# Side-chain changes in a minibinder against a bacterial NifU-like protein

Target, a bacterial NifU-like protein: MQDLTDLYQSVILDHNRRPRNRGKLPTANRVAHGENPSCGDQCTVYLRLDGDRIGDISFDGSGCAISQASASLMTLNLKGKTAPEAEAIYADVHHLVTTGKVDENNLSDLAALAGVHQFPARIKCATLGWHAALNALKGDPITATTETHKD

Starting binder, 70 residues: PSKQQRAELRFLEQNHEAWLEVKRRRVRELGLDPDDPENVRRARLTKADEAEFQRREAELYAQLEARLAQ

In silico complex, binder last:
Amino acid sequence: MQDLTDLYQSVILDHNRRPRNRGKLPTANRVAHGENPSCGDQCTVYLRLDGDRIGDISFDGSGCAISQASASLMTLNLKGKTAPEAEAIYADVHHLVTTGKVDENNLSDLAALAGVHQFPARIKCATLGWHAALNALKGDPITATTETHKD
Amino acid sequence: PSKQQRAELRFLEQNHEAWLEVKRRRVRELGLDPDDPENVRRARLTKADEAEFQRREAELYAQLEARLAQ
């Protein structure tokens, strides 16, 4: 389609092939697990809260390229953020993946997720890691365990 | 759309299809209905299933690279 669309897909493939911050985080003090209710993609998010900010964050799991790439992008964009900032970023990501619209304020590597709107069945793939991260930040005992739980 | 865009979209579609097929195959091996979304969601992949998905994904990457080299 457009040149921007070509760039977005290449970023997704890069993050799937070479995921950032993948693996268990030994210093994590918060953990949450999520599953995609449609196709069963799995994502575990490990994070270390230093006061009110995410000092470090990682993910692990299995699933399709969109879910893995989105989780990789999530870790890069949530490092250093507070929980309210993470929620605001996710609200922008949700808008992006459901509508495909890239606001000027969303210009960054997250814009790569705009192409997901072309595959409505894949939206939950793109949001899985973000939901797990937000659940880990809440410190909910149900979602902060090593066991599988979904909202 | 560009040659690269078409090839990458094909990869994304085939990758998702491969993931779902590996999940459905596990569901069938459990004797459950693979067309029931709950069975697909709940199926826990074995390490062999995950390795099979990884092999399929590697093949899709090789196909993508071959198309882009033409």

All structures and binding outcomes described here were predicted by computation, and none was measured in an experiment.

1. L9→W and N15→D in the binder's first helix, when compared with the starting design, produced tighter predicted binding. L9 had rested against target Q9 and F119, whereas tryptophan packed on I66 and F119, plausibly because its broad ring suited these hydrophobic partners. D15, like the asparagine before it, touched target A65 and hydrogen-bonded to its backbone. Binder R44 also gained a salt bridge to target E35. Neither change could be credited alone, and both entered the template, the best design so far.

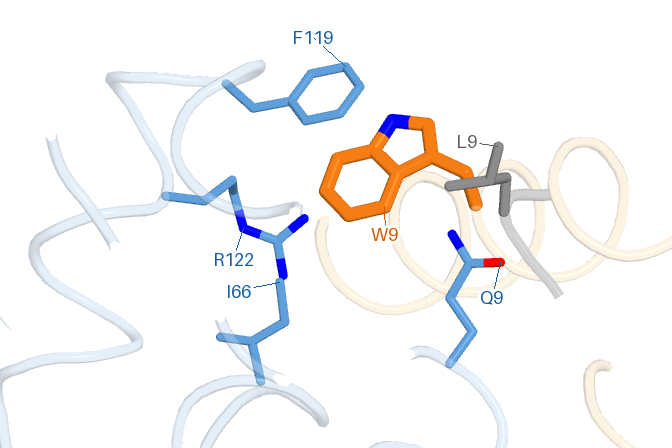
L9→W near target Q9, I66, F119 and R122, with the old side chain gray, the new one orange and target residues blue. The close-ups each come from a single predicted structure, whose polar contacts are dashed; the text follows the consensus of the predictions, so the two can differ.

2. The modeled complex suggested that W19→A with R44→K, versus the template, loosened binding. W19, in the first helix, had lain against target C39, D41, S62 and G63, hydrogen-bonding to D41 and the C39 backbone. Alanine only grazed target C64, and lysine at loop position 44 did not keep the salt bridge to target E35. Loss of the indole, which supplied both surface and a polar group, was the likelier cause, though the changes were not separated.

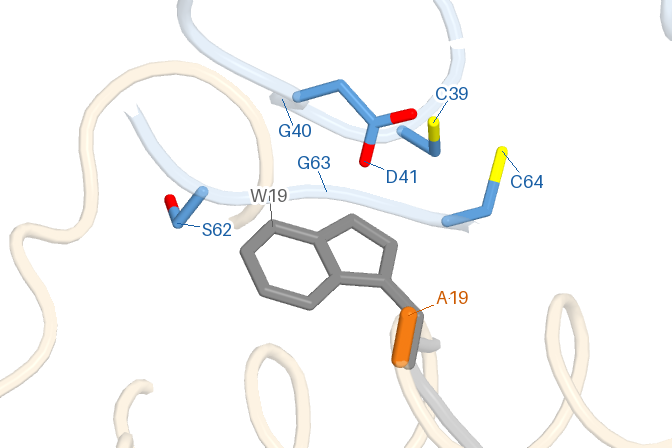
W19→A beside target C39, G40, D41, S62, G63 and C64.

3. In predicted binding, the mutant carrying R44→M and Y61→F was severely impaired. Methionine could not form the salt bridge to target E35. In the binder's third helix, F61 still packed on target L13 and R17 but lacked the hydroxyl for tyrosine's hydrogen bond to N16. Either lost polar interaction, or both, could have accounted for the decline.

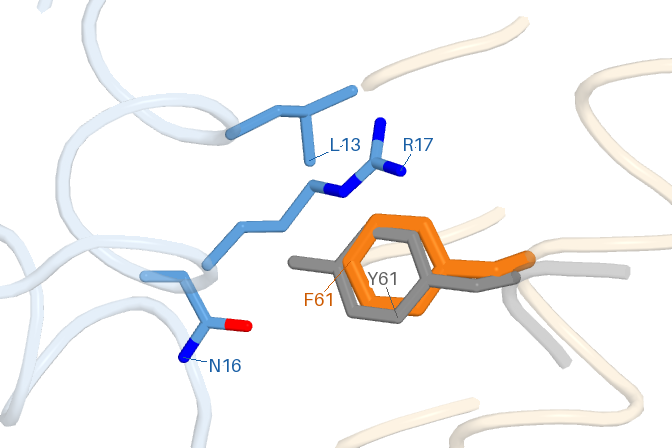
Y61→F beside target L13, N16 and R17.

4. L12→E and E65→L, when compared with the template, produced far looser predicted binding. Binder L12, in the first helix, had packed on target L13 and made a backbone hydrogen bond to R122, while E65, in the third, had paired with target R17. The mutant could not be placed on the target with confidence. Putting a charge at a hydrophobic contact and removing one from a salt bridge were both plausible liabilities.

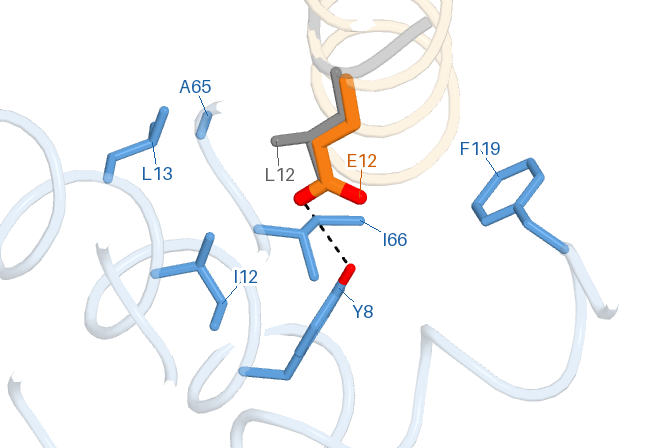
L12→E among target Y8, I12, L13, A65, I66 and F119.

5. The model suggested that L20→I, in the binder's first helix, left binding essentially unchanged. Both isomers packed on target C39, so this loop residue apparently accepted either shape of aliphatic side chain. A hydrogen bond appeared between binder S2 and target D6 without evident benefit, and the template kept leucine.

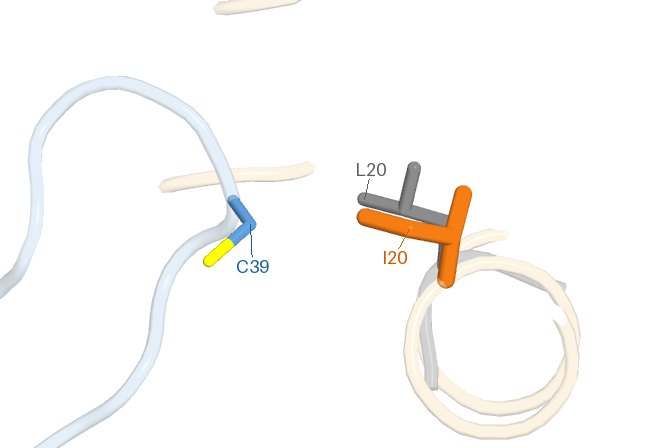
L20→I next to target C39.

6. The Q4→D, L20→P mutant was greatly impaired in predicted binding. Q4, early in the first helix, had only brushed target S10, and aspartate found no stable partner. Proline still packed on target C39, so the contacts explained little. Proline lacks the amide hydrogen that a helix needs, and it may have disturbed the segment carrying the neighboring W19, although a contribution from D4 could not be excluded.

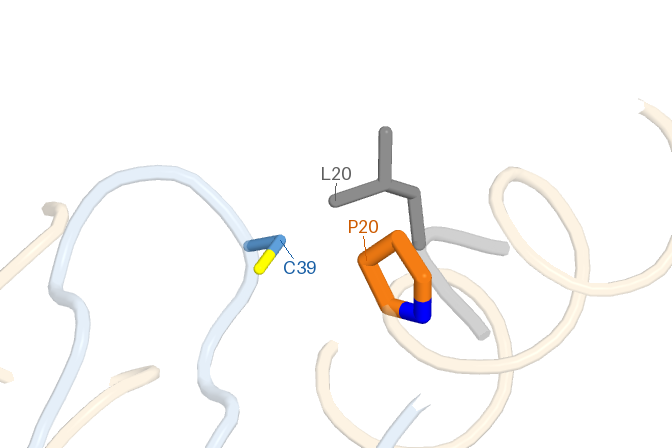
L20→P next to target C39.

7. Q4→N with Y61→D produced looser predicted binding than the template. Asparagine lost the faint contact of Q4 with target S10. D61 formed a salt bridge to target R17 but gave up the tyrosine's packing on L13 and R17 and its hydrogen bond to N16. The new ion pair may have offered partial compensation, since the decline was smaller than in the mutant containing F61, but the accompanying changes differed.

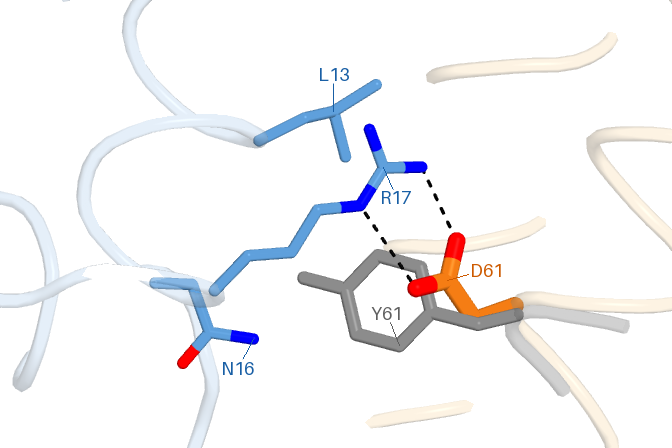
Y61→D beside target L13, N16 and R17.

8. The modeled complex suggested that E57→D and Y61→T, both in the third helix, loosened binding sharply. The shorter D57 preserved the hydrogen bond to target N16. Threonine, however, held none of the tyrosine's contacts, and binder E8 no longer packed on target L13. A hydroxyl on so short a side chain apparently could not stand in for tyrosine, though D57 may have shared in the loss.

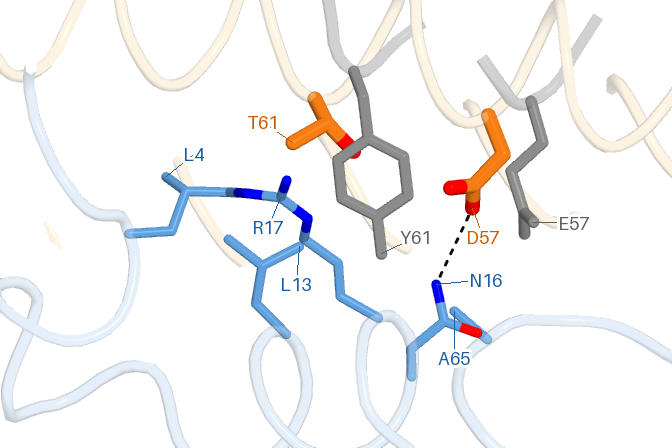
Y61→T and E57→D with target L4, L13, N16, R17 and A65.

9. In predicted binding, the K23→M, R42→Y mutant was impaired. In the first helix, methionine packed on target G40, where lysine had only skimmed C39 and G40. In the second, tyrosine lightly touched target E35, where arginine had lacked a steady partner. Other packing appeared too, including binder V40 on target C39, so the contacts did not explain the result. The target is acidic overall, and removing positive charges may have been unfavorable.

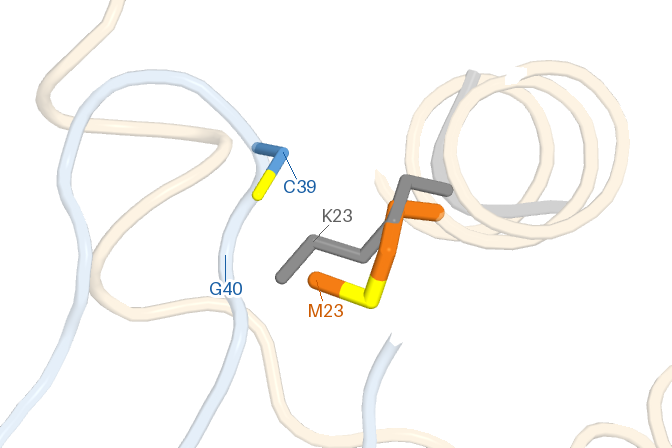
K23→M near target C39 and G40.

10. R24→K in the first helix, when compared with the template, produced equivalent predicted binding. Neither side chain engaged the target steadily, and the positive charge was conserved. The salt bridge from binder R44 to target E35 disappeared at no apparent cost, which suggested that it was dispensable and shifted suspicion in mutants 2 and 3 toward W19→A and Y61→F. The template kept R24.

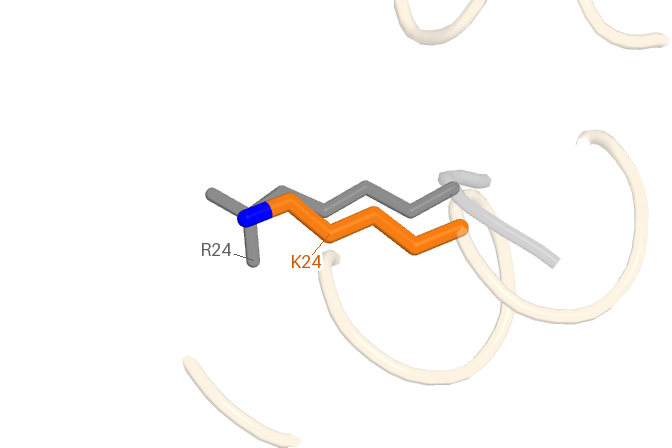
R24→K, with no target residue near enough to be drawn.

11. The model suggested that D15→Y loosened binding drastically. Aspartate had sat against target A65 and hydrogen-bonded to its backbone, and with tyrosine no reliable binding arrangement emerged. Because asparagine and aspartate had both made these contacts, the site seemed to need a compact polar group, with too little room for an aromatic ring.

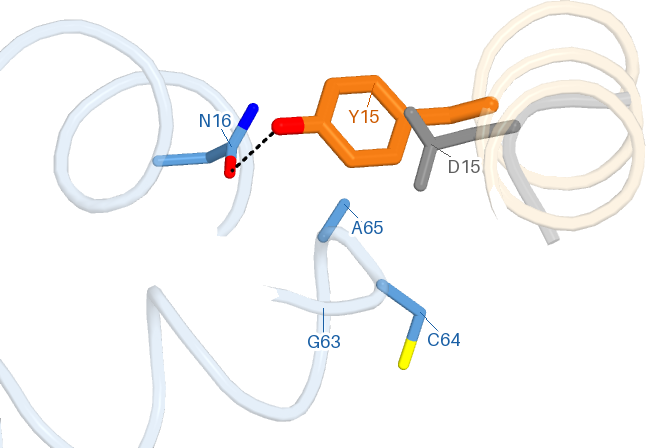
D15→Y near target N16, G63, C64 and A65.

12. The L12→R mutant was severely impaired in predicted binding. Leucine had packed on target L13, close to other hydrophobic side chains, and the arginine version yielded no trustworthy complex. This single change showed the sensitivity of binder position 12. Together with the glutamate in mutant 4, it suggested that these nonpolar surroundings disfavored a charge of either sign.

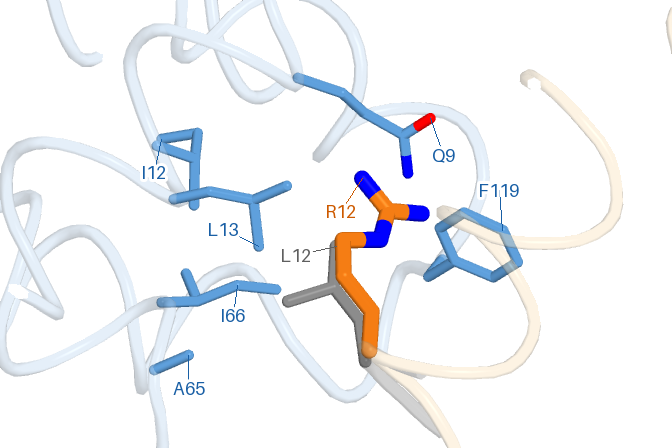
L12→R among target Q9, I12, L13, A65, I66 and F119.

13. E50→I in the third helix produced looser predicted binding than the template. Both residues made only glancing contact with target S62. The salt bridge from binder R44 to target E35 was lost, but it had also been lost harmlessly in mutant 10. The contacts therefore offered no clear explanation.

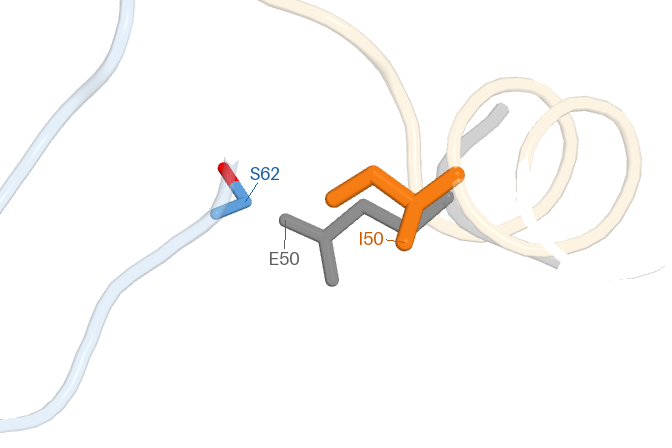
E50→I near target S62.

14. The modeled complex suggested that E57→H, versus the template, greatly loosened binding. Histidine still hydrogen-bonded to target N16, but binder Y61 lost its own bond to that residue. The salt bridges from binder E65 to target R17 and from binder R44 to target E35 also vanished. The ring may have unsettled the polar network along the third helix, and new packing of binder W9 on target G115 and V116 did not make up for it.

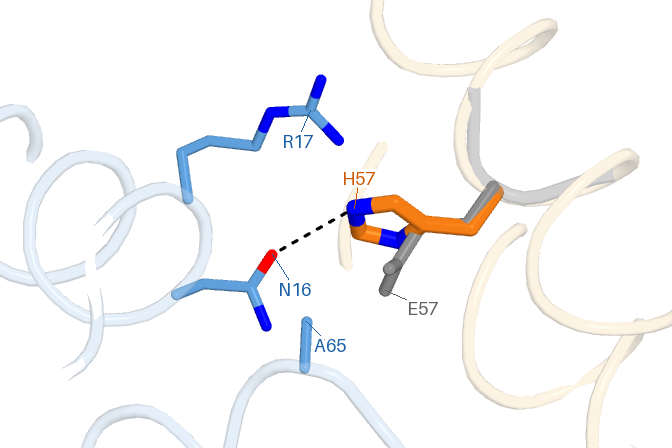
E57→H near target N16, R17 and A65.

15. In predicted binding, the Q5→K mutant was improved. Glutamine, near the start of the first helix, had packed on target T5, whereas lysine had no lasting contact. Elsewhere, binder W9 gained target G115 and V116, binder E13 packed on target F119, and the R44 salt bridge lapsed. Similar gains had appeared in poorer mutants, so they were not a sufficient explanation. General attraction to the acidic target may have helped. This mutant became the template.

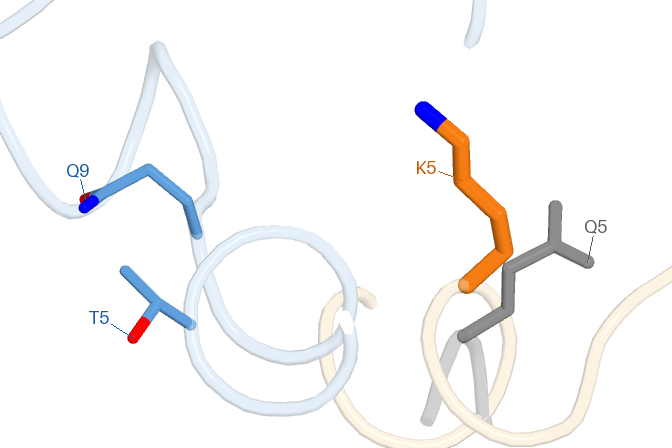
Q5→K near target T5 and Q9.

16. L20→I, when compared with the new template, produced equivalent predicted binding. Isoleucine packed on target C39 as leucine had, in agreement with mutant 5. Binder E13 lost its contact with target F119 without noticeable penalty, suggesting that this contact mattered little. Leucine was retained.

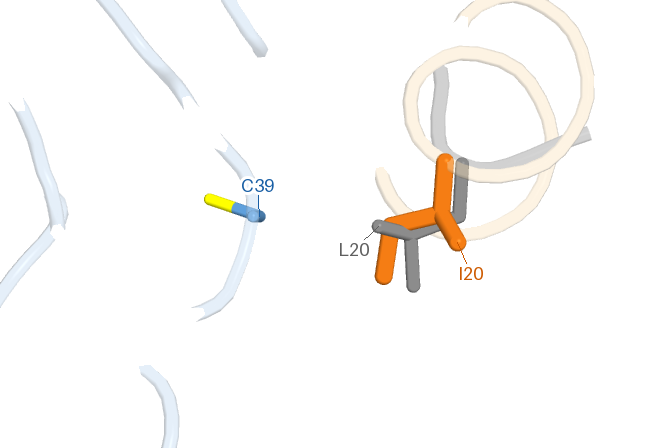
L20→I beside target C39, in the binder carrying K5.

The best design overall was mutant 15, which combined Q5→K, L9→W and N15→D. Its interface was modeled with confidence, and it was predicted to bind more tightly than the starting design.

Final binder: PSKQKRAEWRFLEQDHEAWLEVKRRRVRELGLDPDDPENVRRARLTKADEAEFQRREAELYAQLEARLAQ

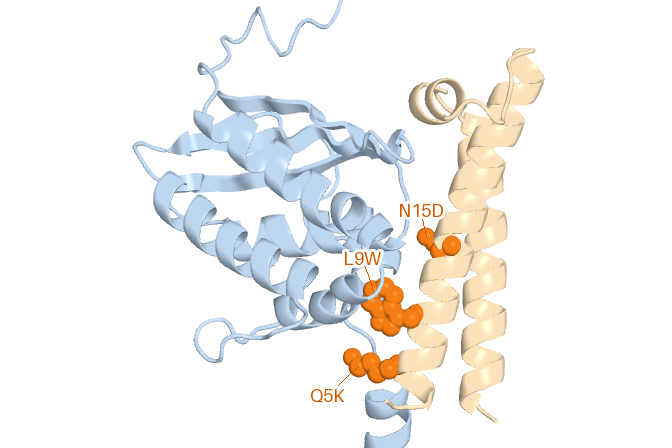
The whole final complex, with the target pale blue, the binder pale orange and the side chains that differ from the start shown as orange spheres.

Against this target, the predictions favored a first helix that combined hydrophobic packing with closely fitted polar groups. In the final model, binder W9 covered target I66, G115, V116 and F119, although its benefit was never separated from that of D15. Position 12 favored a nonpolar residue, with leucine packing on target I12 and I66, and position 15 a small hydrogen-bonding residue against the backbone of target A65. W19 supplied a large ring and hydrogen bonding at the target's C39, D41, S62 and G63 patch, and position 20 accepted leucine or isoleucine. Lysine was preferred to glutamine at position 5, despite having no steady partner.

On the third helix, the predictions favored E57, Y61 and E65 together, providing hydrogen bonds to target N16, packing on L13 and a salt bridge to R17. Binder E8, F11, H16 and R41 also lay in the interface but were never varied.

The clearest changes to avoid were arginine at binder position 12, tyrosine at 15, histidine at 57 and, less severely, isoleucine at 50. Paired changes also argued against glutamate at 12, alanine at 19, proline at 20, any of the replacements tried for Y61, and K23→M with R42→Y. Extra contacts alone did not ensure tighter predicted binding, and the better designs kept both the hydrophobic core of the interface and the polar network around target N16 and R17.